Notebook: a nanobody against a DUF4431 domain-containing protein

Asp62 is the residue to notice first on this target, a DUF4431 domain-containing protein from Alphaproteobacteria. It is an acidic side chain on a helix, and two binder residues already reach it: His32 in CDR1, by hydrogen bond, and Arg100 in CDR3, by salt bridge. Near it the surface turns mostly apolar. Ala65, Gly66 and Val69 lie on helices, with Phe30 and Ile8 on strands. The binder's Leu33 touches Ala65 and Val69, Phe52 in CDR2 meets Gly66, and in CDR3 Leu98 touches Phe30, Val104 touches Glu27, and Phe105 covers Ile8, Arg28, Phe30 and Val69.

Structures and outcomes alike are computed, not measured: each effect comes from comparing how a structure prediction model scores the interfaces. Whether any of these designs binds is unknown. Each step below changes the current lead, meaning the best design so far, and is judged against it. Residues are numbered sequentially along each chain.

Target sequence: MLSGGLTIQAFPGPPNYEGVAHGDVEERVFILALPKAMCADDGLFIDATTGFDRVQVSAADDEVAGALVSAVGRRVALEGTAFGAHTAHHHAPLLLLADKVSVLD

Starting nanobody, the first lead: EVQLVESGGGLVQPGGSLRLSCVGSGRLSRFHLTGWYRQAPGQEPEFLARIFSNGKIEYADSVKGRFTISRDLAKSTVYLQMDYLKPEDTAVYYCNALNRYSGVFAWGQGTQVTVSS

Predicted starting complex, target first:
């Protein structure tokens, strides 16, 4: 379970993932801002020596997707499967495939 | 990434109607949801309506009763019917969709709606 502020943030996207000044489009994704930096180890893509304070979030199903869009701008608690970044679409060190959303305020 | 293309914007008199279209390549089932937003100069984007893959619909209170979202699955198109338009509805209208596989929002360039005499 991870908790923090949920926002949608823009990042450099295809084709080069360098920036709109380079002709790339923006990608917008859910970001959970953690109140305090943490470490994680998924045995593959992230190890315990890497600290991070943001998590990129995706939805496991339509109901969770709806809960996420409705909760933008709020503090939330998210449950799901976490893993380290390993593709260009991954814009935070840790990702969470959320299967449950709880609004905290 | 999948592009969405908005169309149907334009100039309309107060009390008039417009129908916006949002067309994507491929099937709508690849998205968790598709929604309409608008942004006027100097203001934050405002959510208007969304339709989920299963057909469930949500509206913002500010447009409920005046705006209607619908879709045509065969044409991979989502519509926004806007009735009883007011000068306050003047904005650039965007559709966006949340890709269930990449977790990335797709959106278009926007279409201008101007409500004026």
């Amino acid at each position: 379970m991870l908790s923090g502020g949920l926002t949608i943030q823009a990042f450099p996207g295809p084709p080069n993932y360098e920036g709109v000044a380079h002709g790339d489009v923006e990608e917008r994704v859910f970001i959970l801002a953690l109140p305090k930096a943490m470490c994680a180890d998924d045995g593959l893509f992230i190890d315990a020596t890497t600290g991070f304070d943001r998590v990129q979030v995706s939805a496991a199903d339509d109901e969770v997707a709806g809960a996420l869009v409705s909760a933008v701008g709020r503090r939330v608690a998210l449950e799901g499967t976490a893993f380290g970044a390993h593709t260009a679409h991954h814009h935070a060190p840790l990702l969470l495939l959320a299967d449950k959303v709880s609004v905290l305020d | 990434e999948v592009q969405l293309v908005e169309s149907g914007g334009g100039l309309v008199q107060p009390g008039g109607s417009l129908r916006l279209s949002c067309v994507g390549s491929g099937r709508l089932s690849r998205f968790h949801l598709t929604g309409w937003y608008r942004q006027a100069p100097g203001q934050e984007p405002e959510f208007l309506a969304r339709i989920f893959s299963n057909g469930k619909i949500e509206y913002a209170d500010s447009v409920k009763g005046r705006f209607t979202i619908s879709r045509d699955l065969a044409k991979s198109t989502v519509y926004l019917q806007m009735d009883y338009l007011k000068p306050e509805d003047t904005a650039v209208y965007y559709c966006n969709a949340l890709n269930r596989y990449s977790g990335v929002f797709a959106w278009g360039q926007g279409t201008q709606v101007t409500v004026s005499s």

The first step is L33Y + E58S. Leu33 in CDR1 touches the target's Ala65 and Val69, while Glu58 in CDR2 only grazes Ser70. The variant is expected to be a much weaker binder, and the lead stays as it was. The model does not settle on a pose, so no new contacts can be read. Tyrosine is larger than leucine and carries a polar hydroxyl, which may suit this small apolar patch poorly.

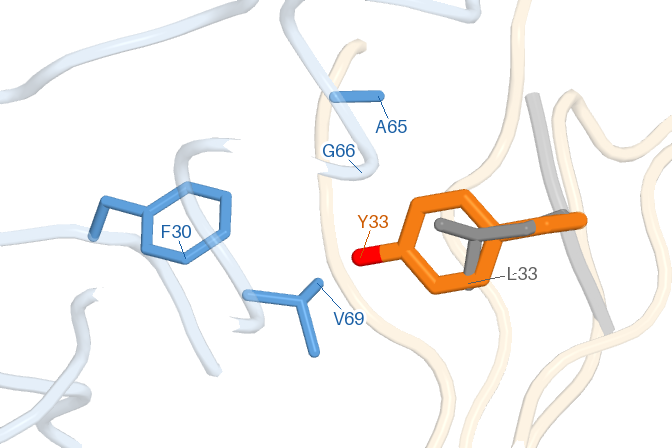
Close-up of L33Y near the target's Phe30, Ala65, Gly66 and Val69, with the old side chain gray, the new one orange and the target blue. In every panel, a dashed line is a polar contact in that particular model; the text goes by what most predictions agree on, which may be fewer bonds.

Next comes N99P + G103A, both in CDR3. Asn99 has no steady contact with the target, and Gly103 lightly touches Arg28, Val29 and Ser58. The modelled interface deteriorates, and neither change is kept. The variant's placement is too uncertain to show what replaces those touches. Proline is rigid and alanine less flexible than glycine, so the loop may no longer take the shape it needs.

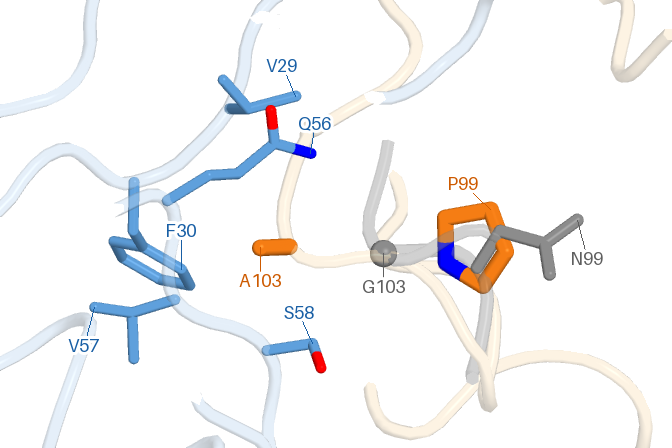
Close-up of N99P + G103A, laid onto the earlier design's pose, near the target's Val29, Phe30, Gln56, Val57 and Ser58.

The following step pairs H32K in CDR1 with L98I in CDR3. His32 hydrogen-bonds to Asp62 and to the backbone of Ala59, and lies against Ala59, Asp61, Asp62 and Ala65. Leu98 touches Phe30. The predicted interface deteriorates sharply, and the lead is unchanged. No reliable new contacts emerge. Lysine's positive charge should not offend Asp62, so the loss may instead reflect trading a compact ring for a long, flexible chain.

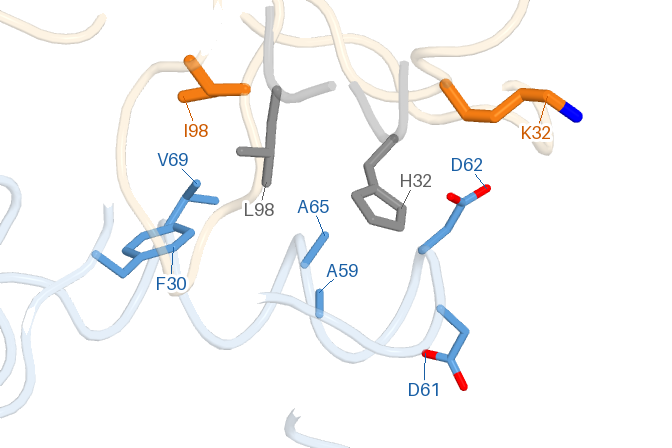
Close-up of H32K + L98I, laid onto the earlier design's pose, near the target's Phe30, Ala59, Asp61, Asp62, Ala65 and Val69.

F52Y + Y101E changes CDR2 and CDR3 together. Phe52 sits against Gly66, and Tyr101 makes no steady contact. The modelled interface improves, so both changes are carried forward in a new lead. Tyr52 still meets Gly66, and Glu101 still touches nothing steadily. The gains lie elsewhere: Leu98 reaches Ala65, Ser102 reaches His89 and Val104 reaches Val29. These may account for the improvement, but the contacts do not show which change brings them.

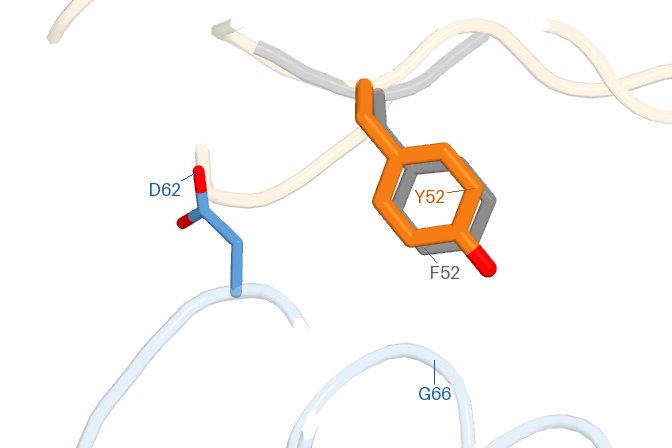
Close-up of F52Y near the target's Asp62 and Gly66.

H32K returns, now with R100H. In this lead His32 touches Ala59, Asp61, Asp62 and Ala65 and hydrogen-bonds to Asp62, while Arg100 forms a salt bridge with the same aspartate. The variant is expected to be a far weaker binder, and the lead holds. Its pose is unclear. Histidine is much less reliably charged than arginine, so the pairing with Asp62 is probably weakened, though the two changes cannot be separated.

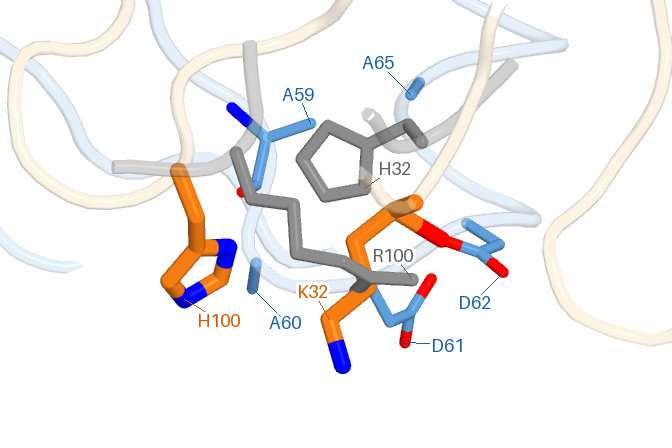
Close-up of H32K + R100H near the target's Ala59, Ala60, Asp61, Asp62 and Ala65.

Four changes come together in Y52M + L98R + R100V + S102T. Tyr52 meets Gly66, Leu98 touches Phe30 and Ala65, Arg100 pairs with Asp62, and Ser102 touches His89. The predicted interface deteriorates badly, and none of the four is kept. The model gives no dependable view of the new side chains. One likely cost is electrical: a charge arrives beside apolar Phe30 and Ala65, while the charge that answers Asp62 disappears.

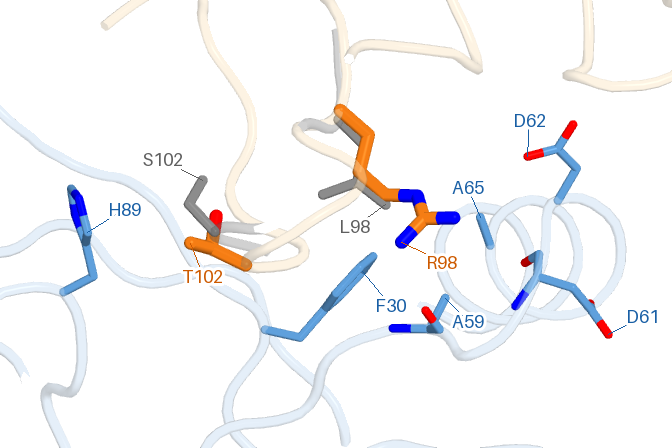
Close-up of L98R + S102T, laid onto the earlier design's pose, near the target's Phe30, Ala59, Asp61, Asp62, Ala65 and His89.

Y52L + V104H goes back to CDR2 and the far end of CDR3. Tyr52 rests on Gly66, and Val104 touches Glu27, Val29 and His89. By prediction this is a much weaker binder, and the lead stays. Where the new residues settle is uncertain. Leucine removes the aromatic ring at 52, and histidine puts a polar ring where a small apolar side chain had been; either could contribute.

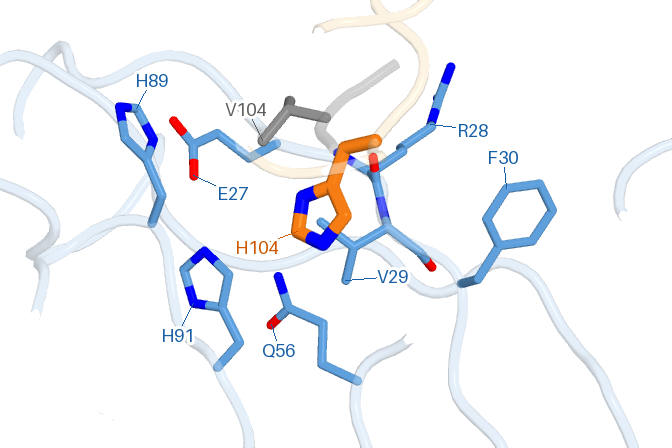
Close-up of V104H, laid onto the earlier design's pose, near the target's Glu27, Arg28, Val29, Phe30, Gln56, His89 and His91.

With Y52I + S53Y, two neighbours in CDR2 change at once. Tyr52 contacts Gly66, and Ser53 just grazes Asp62. The modelled interface is far worse, and both changes are dropped. Again no trustworthy contacts can be listed. Position 52 loses its aromatic ring once more, while 53 gains a bulky one, so the result may come from either.

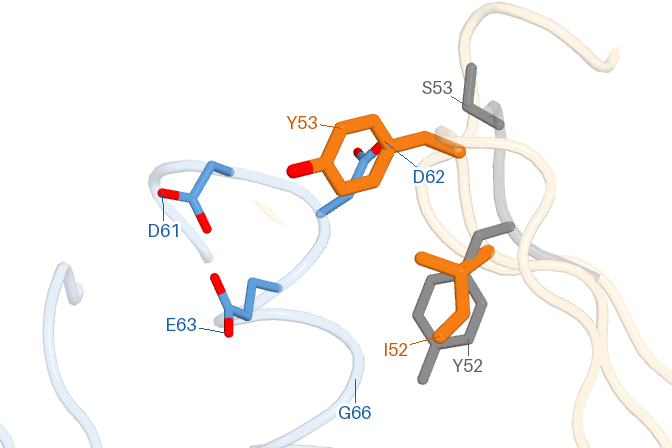
Close-up of Y52I + S53Y, laid onto the earlier design's pose, near the target's Asp61, Asp62, Glu63 and Gly66.

L33M + Y52F touches CDR1 and CDR2. Leu33 lies on Ala65 and Val69, and Tyr52 on Gly66. This variant is expected to be a stronger binder and becomes the current lead, with Met33 and Phe52 in place. Met33 keeps both of leucine's contacts, and Phe52 keeps Gly66 while adding Asp62. Elsewhere, His32 no longer rests against Asp62 and Leu98 leaves Ala65. Gains and losses roughly offset, so the contacts do not clearly explain the improvement.

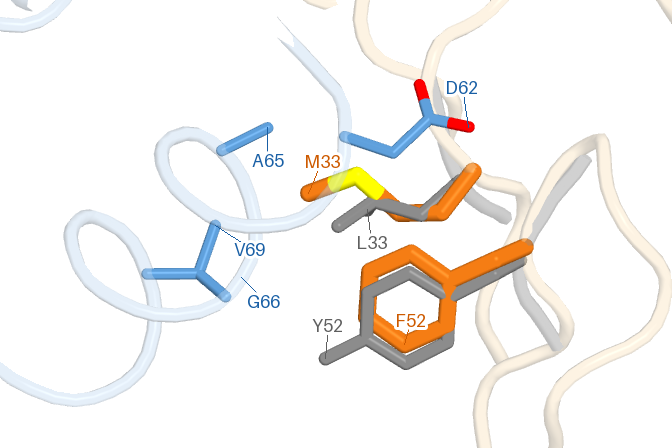
Close-up of L33M + Y52F near the target's Asp62, Ala65, Gly66 and Val69.

In CDR3, V104N + F105L follows. Val104 touches Glu27, Val29 and His89. Phe105 covers Ile8, Arg28, Phe30 and Val69, and its backbone hydrogen-bonds with that of Arg28. The predicted interface deteriorates, and the lead is kept. Asn104 holds Glu27 and gains a hydrogen bond to Arg28's backbone. Leu105 keeps only its backbone pairing, even as Met33 reaches Gly66 and Leu98 reaches Ala65. The lost aromatic cover over Ile8, Phe30 and Val69 probably matters.

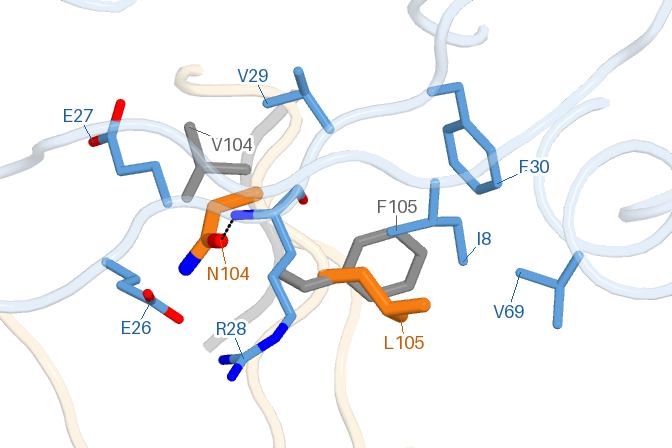
Close-up of V104N + F105L near the target's Ile8, Glu26, Glu27, Arg28, Val29, Phe30 and Val69.

S53N + L98V makes two modest-looking changes. Ser53 grazes Asp62, and Leu98 touches Phe30. The result is a far weaker predicted binder, so serine and leucine remain. The variant's pose is not clear enough to read. Valine is smaller than leucine and may cover Phe30 less well in this setting, but that is tentative, since asparagine arrives with it.

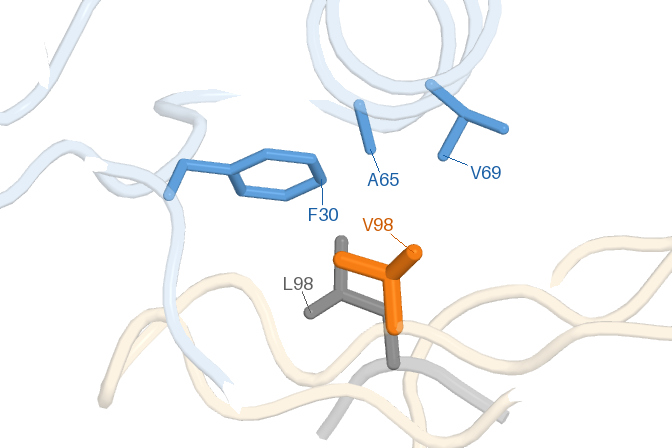
Close-up of L98V near the target's Phe30, Ala65 and Val69.

R50H + K56V + R100F + V104Q spans CDR2 and CDR3. Arg50 grazes Val69 and Ser70, Lys56 has no steady contact, Arg100 pairs with Asp62, and Val104 touches Glu27, Val29 and His89. The modelled interface deteriorates greatly, and the lead does not move. No firm replacement contacts can be described. Phenylalanine cannot supply the positive charge that answers Asp62, a likely part of the loss among four changes.

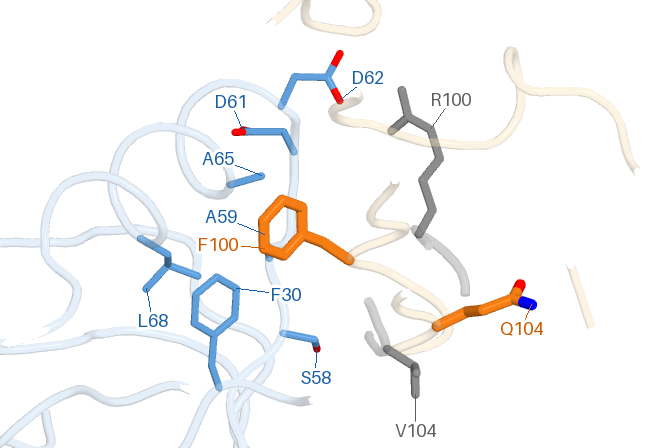
Close-up of R100F + V104Q, laid onto the earlier design's pose, near the target's Phe30, Ser58, Ala59, Asp61, Asp62, Ala65 and Leu68.

The next step is M33L + S53N + L98V + N99D. Met33 lies on Ala65 and Val69, Ser53 grazes Asp62, Leu98 touches Phe30, and Asn99 has no steady contact. The predicted interface improves, and all four changes enter the new lead. Leu33 now touches Ala65 alone, Val98 touches both Phe30 and Ala65, Asn53 still grazes Asp62, and Asp99 touches nothing steadily. His32 regains Asp62, Tyr37 reaches Val69, and Arg50 hydrogen-bonds to Ser70. Val104 loses Val29, and Phe105 loses its side-chain contact with Arg28. S53N + L98V fared far worse without M33L and N99D, so those two, together, appear to change how the pair is tolerated.

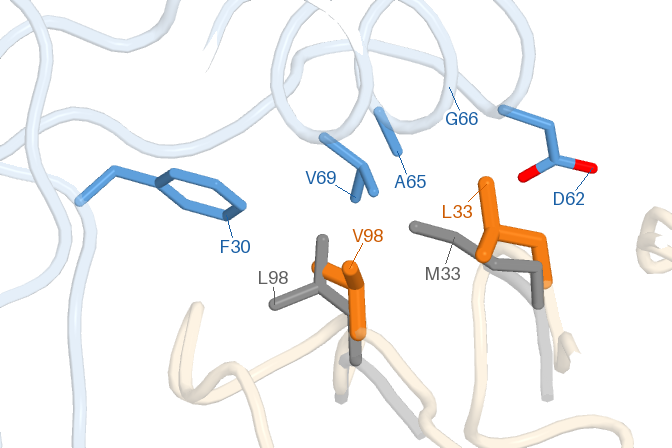
Close-up of M33L + L98V near the target's Phe30, Asp62, Ala65, Gly66 and Val69.

K56L + F105E is tried on this lead. Lys56 now forms a salt bridge with Glu63, and Phe105 lies against Ile8, Phe30 and Val69 while its backbone pairs with Arg28. The variant is expected to bind far more weakly, and the lead remains. Its new contacts cannot be resolved. Glutamate brings a negative charge to an apolar patch, and leucine cannot answer the charge of Glu63.

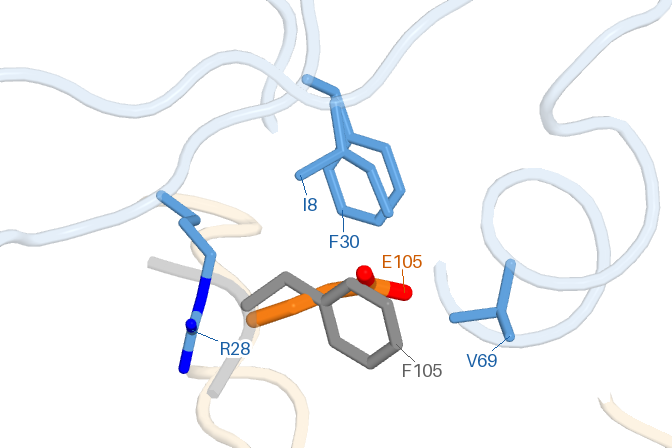
Close-up of F105E, laid onto the earlier design's pose, near the target's Ile8, Arg28, Phe30 and Val69.

L33E + F105V changes two apolar positions. Leu33 touches Ala65, and Phe105 has the same contacts as in the previous step. The modelled interface deteriorates severely, and neither change is retained. The new arrangement stays unresolved. Glutamate sets a charge against Ala65, and valine offers much less surface than phenylalanine; both probably cost contact.

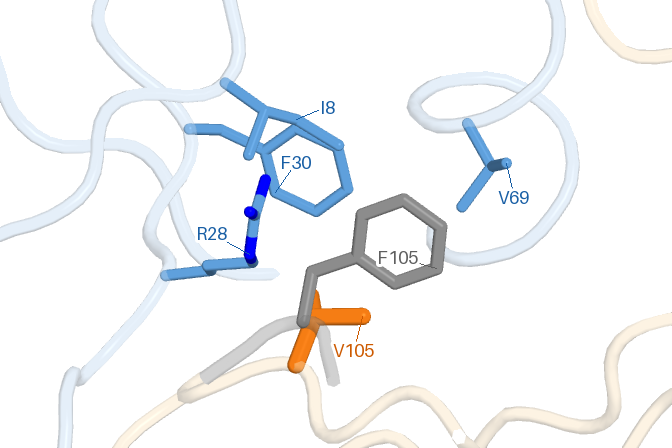
Close-up of F105V near the target's Ile8, Arg28, Phe30 and Val69.

L33S + F52Y + V98S + V104H alters all three binding loops. Leu33 touches Ala65, Phe52 touches Asp62, Val98 touches Phe30 and Ala65, and Val104 touches Glu27. Prediction makes this a much weaker binder, and the lead stands. No settled contacts can be given for the variant. All four replacements are more polar than what they replace, which probably suits the apolar patch badly.

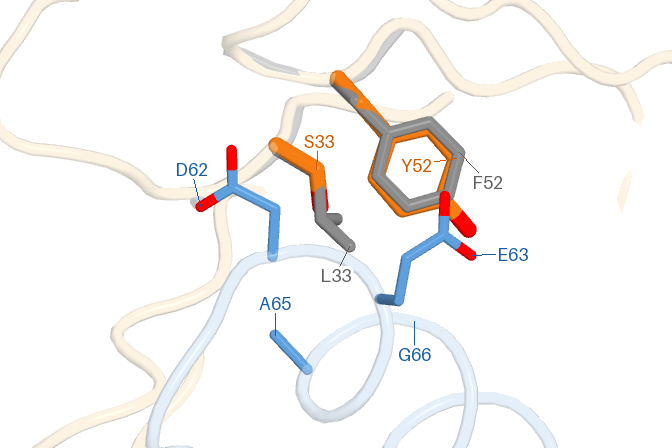
Close-up of L33S + F52Y, laid onto the earlier design's pose, near the target's Asp62, Glu63, Ala65 and Gly66.

The overall best is therefore the lead formed by M33L + S53N + L98V + N99D. It is predicted to be a far stronger binder than the start, with moderate confidence in its interface. Positions 33 and 52 have returned to their original residues, so its net changes are S53N, L98V, N99D and Y101E.

Final nanobody: EVQLVESGGGLVQPGGSLRLSCVGSGRLSRFHLTGWYRQAPGQEPEFLARIFNNGKIEYADSVKGRFTISRDLAKSTVYLQMDYLKPEDTAVYYCNAVDRESGVFAWGQGTQVTVSS

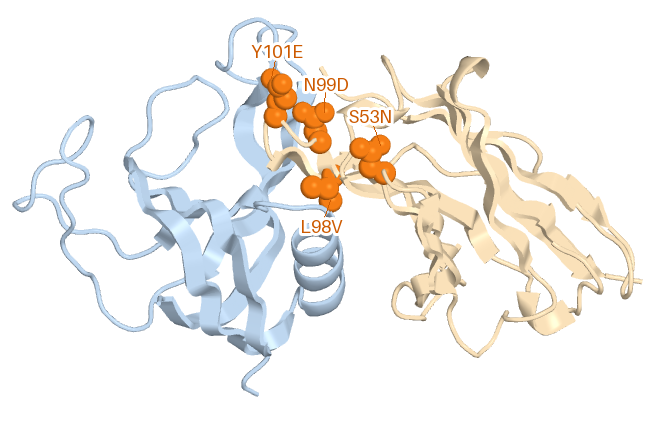
The whole final complex, target pale blue and binder pale orange, with the side chains that differ from the start shown as orange spheres.

What the predictions favor is an apolar core with charged and polar contacts around it. Phe105 is the clearest anchor: leucine, valine and glutamate all fare worse there, so a large aromatic seems best over Ile8, Phe30 and Val69. Position 33 wants a mid-sized apolar side chain, leucine or methionine, for Ala65; tyrosine, serine and glutamate all accompany large losses. Position 98 also favors an apolar residue for Phe30, but valine succeeds only in one combination, so its neighbours matter. Valine at 104 outlasts histidine, asparagine and glutamine. At 52 an aromatic ring looks preferable to methionine, leucine or isoleucine, while the choice between phenylalanine and tyrosine stays open.

Around that core, His32 suits Asp62 and its surroundings better than lysine does. Arginine at 100 is worth keeping, since histidine, valine and phenylalanine all accompany large losses, although its salt bridge with Asp62 is not among the contacts seen in the final model. Lys56 answers Glu63, and Arg50 hydrogen-bonds to Ser70 and the backbone of Gly66. Glu58 sits close to Glu63 with the same charge, a possible weak point; its only replacement, serine, was tested alongside L33Y, so that question is unanswered. The things to avoid are charge or extra polarity against the apolar patch, and loss of positive charge near Asp62 and Glu63. Nearly all of these lessons come from changes made together, so they are leanings to test one position at a time.